The target was a PIN domain-containing protein from Xanthomonadales.

Target sequence: MSAQPPRIVLDSNVCLDLFAFQAPDLAPLLAALHSGAIEAVTDVECRAEWQRVLTYPQLKLDPAARERSLLDYDRWLRVLAHDADAQTVALPRCADPDDQKFLELALAANARWLLTRDHALLVLGRRTARAGLFEILTARAWVALRNLRGDTATPA

Starting minibinder sequence: MSLREYIEEYRDDLEYQFELQREIFKRSGLSREEKRELARDFLREVAGDYGSERAIDIVFDAVMENPSELTFDSLLRIIEALEQ

Predicted structure:
Amino acid sequence: MSAQPPRIVLDSNVCLDLFAFQAPDLAPLLAALHSGAIEAVTDVECRAEWQRVLTYPQLKLDPAARERSLLDYDRWLRVLAHDADAQTVALPRCADPDDQKFLELALAANARWLLTRDHALLVLGRRTARAGLFEILTARAWVALRNLRGDTATPA
Amino acid sequence: MSLREYIEEYRDDLEYQFELQREIFKRSGLSREEKRELARDFLREVAGDYGSERAIDIVFDAVMENPSELTFDSLLRIIEALEQ
């Protein structure tokens, strides 16, 4: 049995909650990453946004917390290279054009989930699910659904 | 975009997210406080910035009182009435 872990895309705000703020209610998500039960993926554009977000002064991250967050992200998210034309007509358009790259990454990676706090992405979840592509959830919803579904190797 | 225009543009999508949230509430062993945080997430992240803290409280209380009887249409009417 050559089971590969399902892939997950995390937007920058979920990465902040996970690595910079270490939100305790997301501990099951972090545990799933550490155990290899899921594989988090990123690409050059999404990683560039992460690096920029960590410099925002309103976050008030001290330099050590910023460095740890950069290291955690690079440790646990695998950078993928994918073609510039990975988008298909099946992808919905996000009202926030800065977020479209997360949809494109999730499609290119054949991810099962895109986790986000942004309503402009979340509102597209019906469309991506009906197209058979991926689910779009908050991180808290992902954790709650994982517990309910008794997440094992049999999601479909 | 106004609240009405947003709801008209995304009605089916918002209803999908509402039903997902309700399913989580019905099936999980979440505490009352955990359910409240999920409701807050729903109003802030799925419905955008149109929900107030008071609307969150009213929606949460309605869901907890009659979780199988609250409809998406009744939720929208509550939110619209509170934001006037």

All structures and binding effects described here were predicted by computation, and none was measured.

## Mutant 1: Y6->V

Y6, in the binder's first helix, only grazed target H119 and V123. With Y6->V, the predicted hold of the binder on the target loosened greatly. The mutant could not be placed reliably on the target, so there were no new contacts to interpret. The tyrosine may have mattered more than its light contact suggested. The starting design remained the current lead.

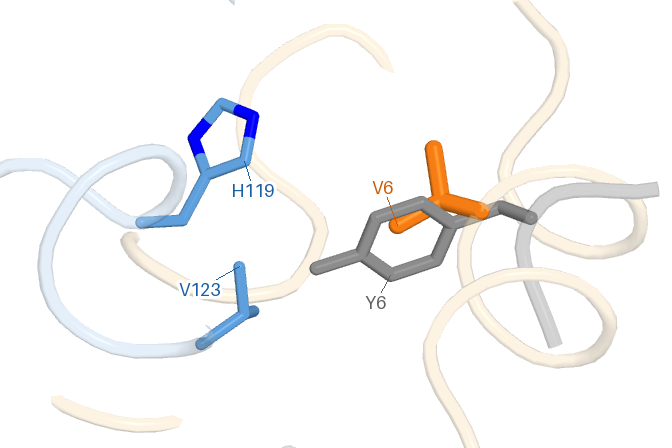
Y6->V is shown near target H119 and V123, with the old side chain in gray, the new one in orange and target residues in blue. The close-ups each come from a single predicted structure, whose polar contacts are dashed; some don't hold up in repeat predictions, and the text doesn't count them.

## Mutant 2: R27->I

R27, in a binder loop, rested against target L148. The R27->I mutant showed sharply diminished target binding in the prediction and was set aside. No dependable bound arrangement emerged, so the contacts could not explain why isoleucine fared poorly in this sequence.

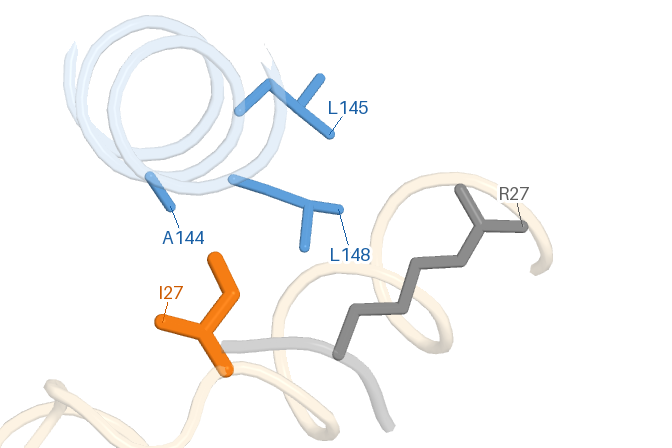
R27->I is shown with target A144, L145 and L148.

## Mutant 3: E45->V

Next E45->V was examined, at a position in the binder's second helix where glutamate lay against target L122. Predicted binding was greatly enhanced by it, and this mutant became the current lead.

V45 kept the contact with target L122 and added H119 and V123. Leucine and valine make a greasy surface, and holding a charged group against such a surface costs it favorable interactions with water. A compact nonpolar side chain probably covered the patch without paying that cost.

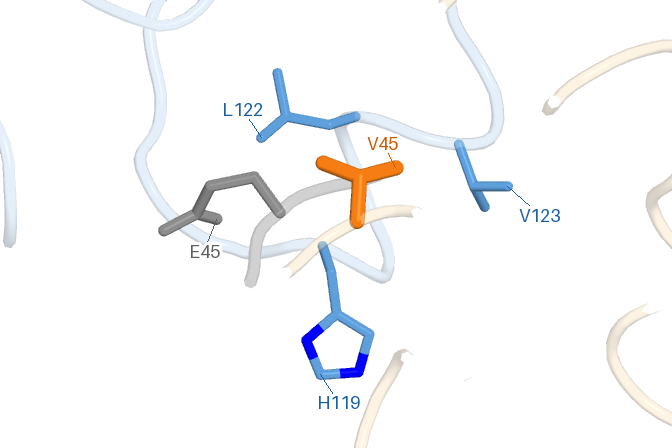
E45->V is shown with target H119, L122 and V123, the old binder laid onto the new pose.

## Mutant 4: L20->H

Binder L20, in the first helix, made only glancing contact with target L137. With L20->H, the modelled hold on the target became much looser. Histidine pressed more fully against L137, but binder E37 stopped leaning on target R140. A polar ring may have been a poor replacement for leucine in nonpolar surroundings, even though it touched more of them.

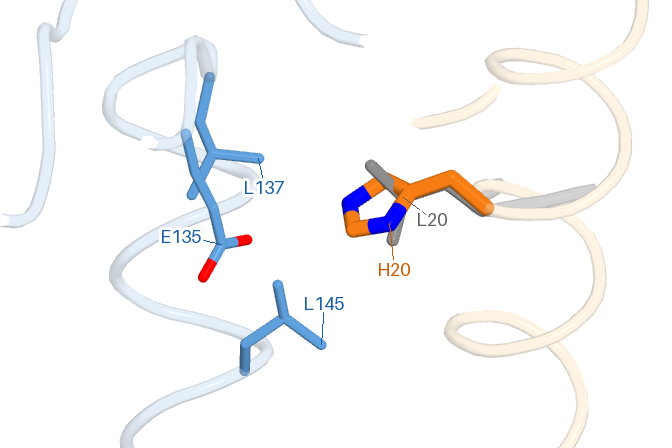
L20->H is shown with target E135, L137 and L145.

## Mutant 5: Y10->Q

In the current lead, Y10 of the first helix lay against target V123 and R127. In the Y10->Q mutant, predicted target binding was strongly diminished.

Glutamine traded that packing for a hydrogen bond to R127. Binder Y6 gained packing and a hydrogen bond with target H119, and binder Q17 settled against target L122, while binder L38 left target A141. The gains apparently could not replace the broad aromatic ring. Surface hydrogen bonds often add little because water can satisfy the same groups.

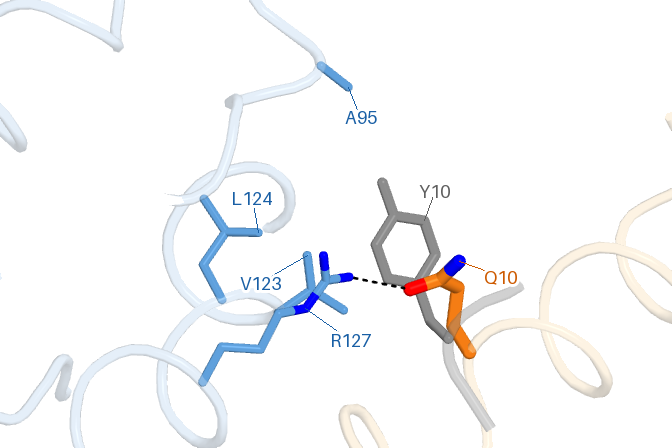
Y10->Q is shown with target A95, V123, L124 and R127.

## Mutant 6: R27->I

Here R27->I was examined again, now in a binder carrying V45, with the loop arginine still resting on target L148. Predicted binding was enhanced by it, and the current lead now carried both E45->V and R27->I.

I27 reached target A144, L145 and L148, a nonpolar helix face that plausibly suited a branched hydrocarbon. The same substitution had done badly in the starting design, so its effect depended on the background. Perhaps V45 anchored the binder well enough for the loop to use this patch.

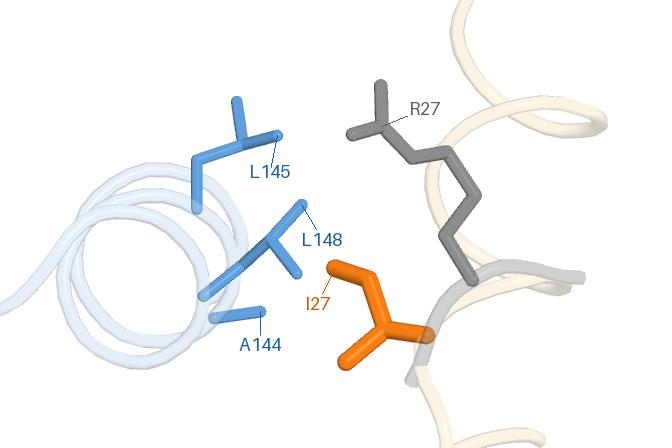
R27->I is shown beside target A144, L145 and L148.

## Mutant 7: D41->E

D41, in the binder's second helix, touched target T138 and formed a salt bridge with target R140. With D41->E, the computed hold was essentially unchanged, and the substitution was not carried forward.

The longer glutamate kept both interactions, adding a hydrogen bond to T138 and packing against R140. Binder E37 lost its salt bridge to R140, while binder R44 no longer sat near that like charge. Gains and losses may have roughly cancelled.

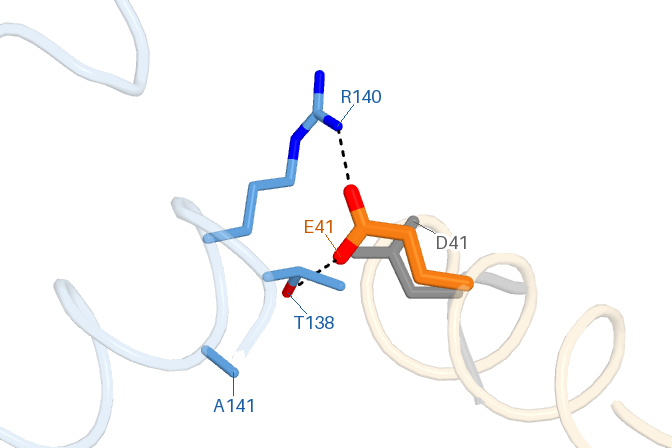
D41->E is shown with target T138, R140 and A141.

## Mutant 8: F42->H

F42, in the binder's second helix, had no consistent contact with the target. The F42->H mutant had greatly diminished predicted binding.

Histidine made no lasting contact either, but binder V45 and D49 lost, respectively, their packing and hydrogen bond with target H119. Binder R44 also moved away from target R140. Phenylalanine may have supported the binder's own fold, holding the second helix where its other residues could reach the target.

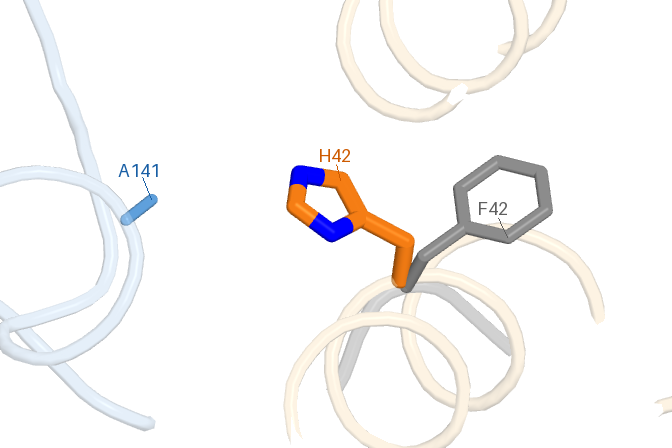
F42->H is shown with target A141.

## Mutant 9: E9->D

The substitution E9->D shortened a side chain in the binder's first helix that only brushed target R127. Predicted binding was diminished by it. Aspartate brushed R127 just as lightly, while far away binder I27 lost target L145. The local contacts did not explain the result, though aspartate's weaker tendency to form helices may have contributed.

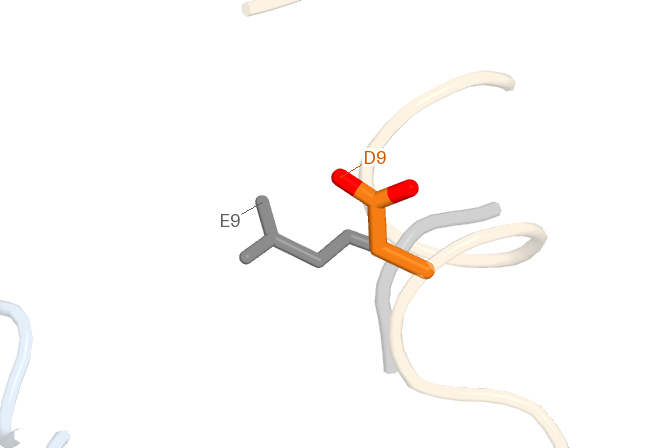
E9->D is shown with no target residue close enough to be drawn.

## Mutant 10: E9->L

Binder E9, at the fringe of target R127, was next replaced by leucine. With E9->L, the predicted hold stayed about the same, and the current lead kept its glutamate. Leucine also only skimmed R127. Both glutamate and leucine sit comfortably in helices, so helix stability may have mattered more than charge at this position.

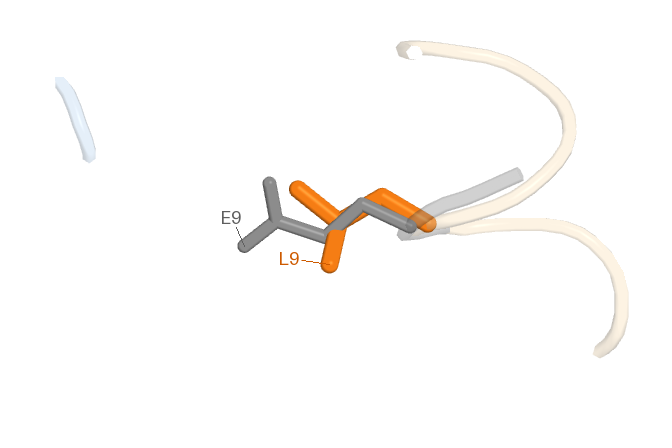
E9->L is shown, with no target residue near enough to appear.

## Mutant 11: R44->N

R44, in the binder's second helix, held its positive charge close to that of target R140. In the R44->N mutant, computed target binding was severely diminished.

Asparagine made only faint contact with target H119. Binder V45 lost target H119 and V123, and binder I27 lost target L145. Any relief from charge repulsion seemed to be outweighed by poorer packing, possibly because asparagine supports a helix less well than arginine does.

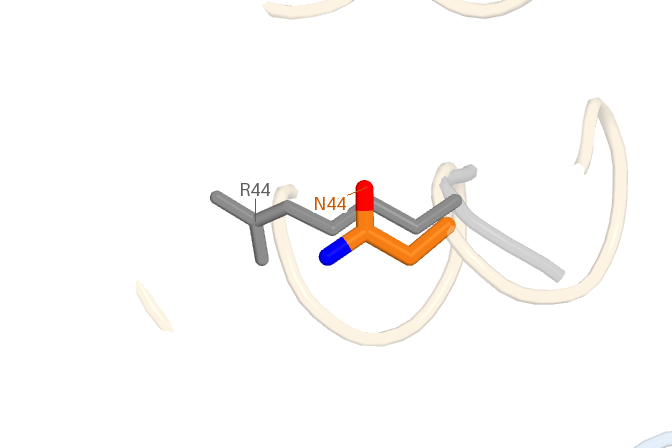
R44->N is shown without target residues, none being close enough to draw.

## Mutant 12: V45->Y

Here V45->Y was examined, replacing the binder valine that covered target H119, L122 and V123. Predicted binding was much diminished by it.

Tyrosine retained H119 and L122 but not V123. Binder I27 also lost target A144 and L145, and binder E37 no longer lay against target R140. The ring was probably too bulky for the space and shifted the binder enough to disturb distant contacts.

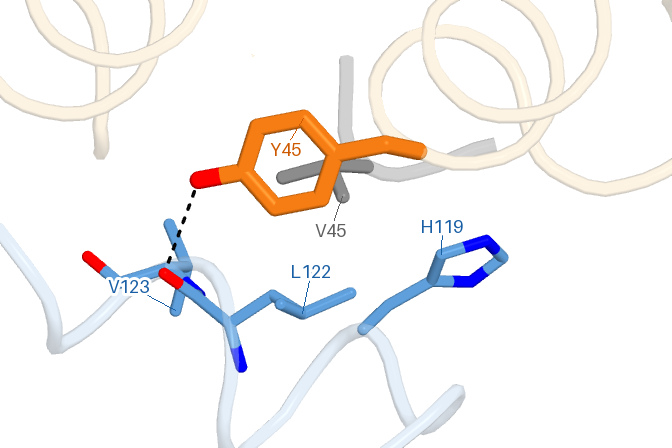
V45->Y is shown with target H119, L122 and V123.

## Mutant 13: V45->K

The same binder valine, seated on target H119, L122 and V123, was changed to lysine. With V45->K, the modelled hold loosened drastically. No trustworthy binding geometry was found. A long, charged side chain presumably suited this largely nonpolar patch poorly, in keeping with the earlier advantage of valine over glutamate.

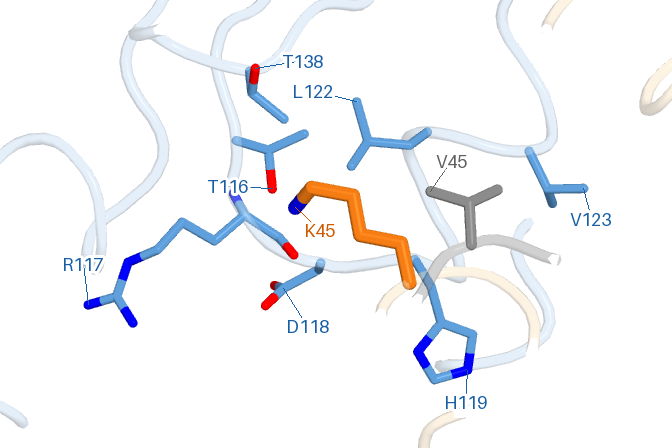
V45->K is shown laid onto the earlier design's pose, with target residues including H119, L122 and V123.

## Mutant 14: D41->L

Binder D41 lay against target T138 and paired with the charge of target R140. The D41->L mutant was predicted to bind far more weakly.

Leucine found no stable target contact, and binder E37 lost both its packing and its salt bridge with R140. Binder D12 gained a salt bridge to target R126, and binder L20 replaced I27 against target L145. Since glutamate had been tolerated here, the negative charge facing R140 was probably the important feature.

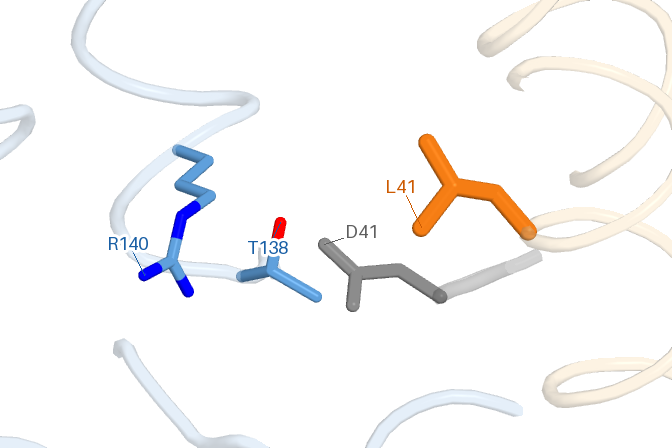
D41->L is shown with target T138 and R140.

## Mutant 15: V45->Q

The substitution V45->Q put a neutral, polar side chain where the binder's valine met target H119, L122 and V123. Predicted binding was diminished by it, though less severely than by tyrosine or lysine.

Like glutamate and tyrosine, glutamine missed V123, touching only H119 and L122. Binder I27 lost target A144, binder D41 lost target T138, and the salt bridge from binder E37 to target R140 disappeared. Being uncharged was apparently not enough, and valine's compact, nonpolar shape seemed to count too.

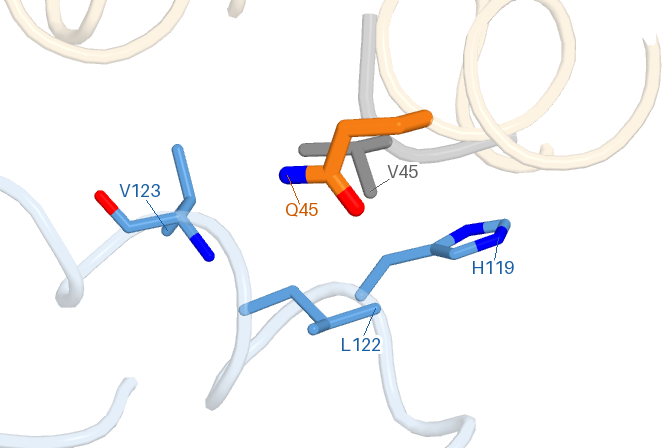
V45->Q is shown with target H119, L122 and V123.

## Mutant 16: D13->W

D13, in the binder's first helix, sat against target V123 and R127 and formed salt bridges with target R126 and R127. With D13->W, the predicted hold weakened greatly. The mutant had no well-defined position on the target. Tryptophan cannot form salt bridges, and it likely also crowded a site where a small acid had fitted beside the arginines.

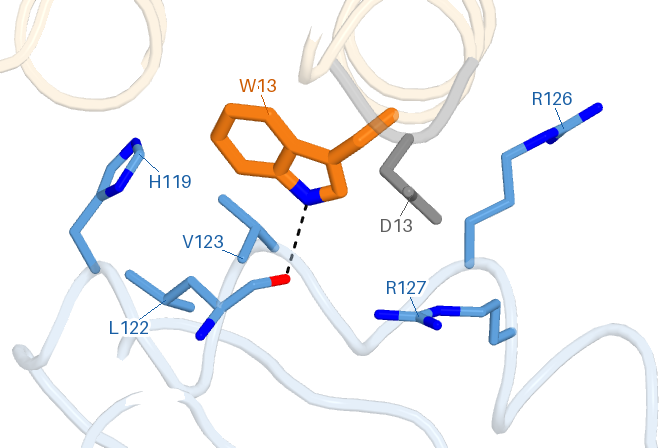
D13->W is shown with target H119, L122, V123, R126 and R127.

## Mutant 17: Y16->A

Y16, in the binder's first helix, lay across target G125 and R126. In the Y16->A mutant, modelled target binding was sharply diminished.

Alanine still touched R126 but no longer reached G125. Binder D12 lost target R126, binder I27 lost target L145, and binder R44 moved away from target R140. Glycine leaves a shallow hollow on a helix, which a ring could probably cover far better than a methyl group.

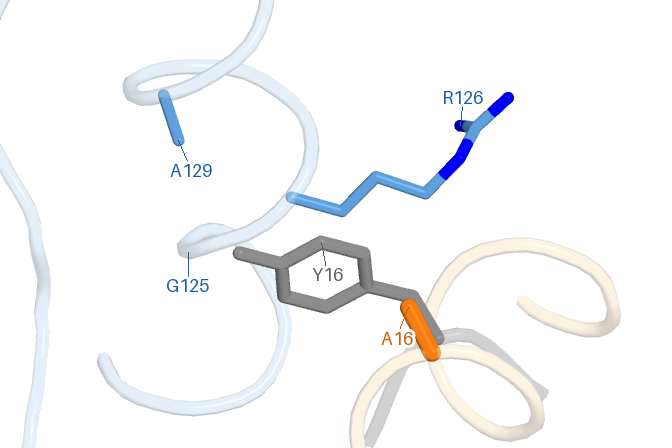
Y16->A is shown with target G125, R126 and A129.

## Mutant 18: R44->H

Here R44->H was examined, again replacing the binder arginine that sat near target R140. Predicted binding was greatly diminished by it.

Histidine formed a hydrogen bond to the backbone of target R117, and binder L20 took the place of I27 against target L145. Binder L38 lost target A141, and binder V45 lost target H119. Both replacements of R44 thus cost contacts at V45 and I27, suggesting that arginine helped maintain the binder's shape or seating.

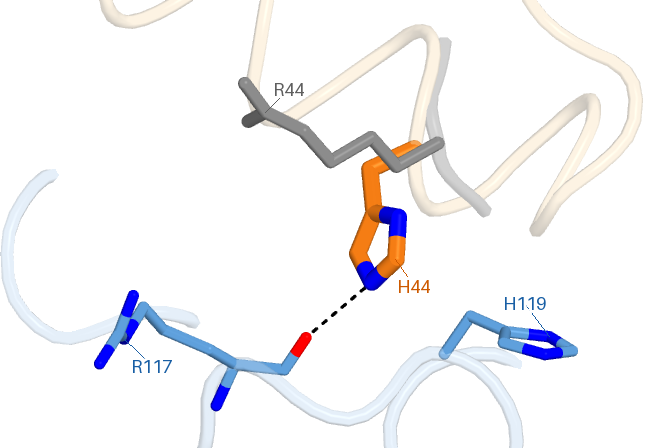
R44->H is shown with target R117 and H119.

## Mutant 19: Y6->W

Binder Y6, in light contact with target H119 and V123, was enlarged to tryptophan. With Y6->W, the computed hold on the target loosened.

Tryptophan pressed against both residues, but binder V45 lost those same partners. Binder L30 gained contact with target A144, while binder E37 lost its salt bridge to target R140. The larger ring seemed to compete with valine for the same patch. Tyrosine, favored over both a smaller and a larger residue, stayed in the current lead.

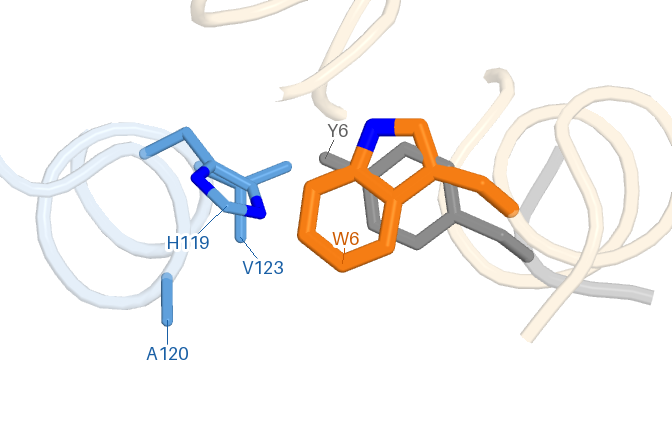
Y6->W is shown with target H119, A120 and V123.

## The resulting design

The best design overall was mutant 6, carrying E45->V and R27->I. It was predicted to bind far better than the starting design, and its interface was modelled with confidence.

Final sequence: MSLREYIEEYRDDLEYQFELQREIFKISGLSREEKRELARDFLRVVAGDYGSERAIDIVFDAVMENPSELTFDSLLRIIEALEQ

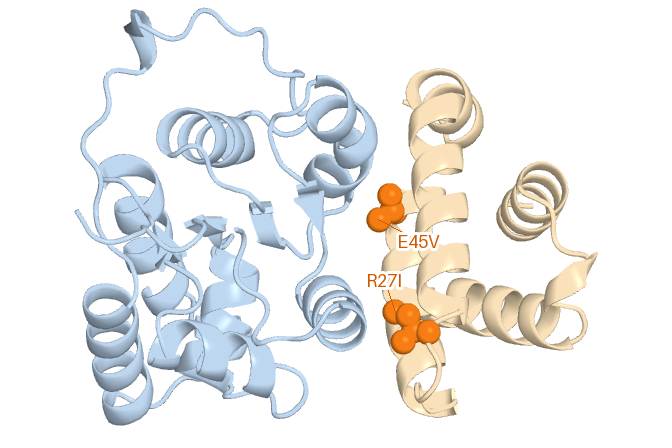
The whole final complex is shown with the target in pale blue, the binder in pale orange and the side chains changed by E45->V and R27->I as orange spheres.

## What the predictions favored

The predictions favored nonpolar side chains on two target patches. Binder position 45 did best with a compact valine against target H119, L122 and V123, and worse with charged, polar or bulky residues. Isoleucine at binder position 27 suited target A144, L145 and L148, but helped only once V45 was present.

Around these patches, the target's arginines were best met by acids: binder D13 for target R126 and R127, and aspartate or glutamate at binder position 41 for target R140. Aromatic rings were favored at binder Y10, over target V123 and R127, and at binder Y16, over target G125 and R126.

The predictions also favored keeping binder Y6, L20, F42 and R44, although their direct contacts looked slight, absent or even repulsive. Binder position 9 accepted glutamate or leucine but did worse with aspartate. The changes to avoid were removing the acids at 13 and 41, trimming the tyrosines, making L20 or F42 polar, and gaining a local contact at the expense of the packing around V45 and I27.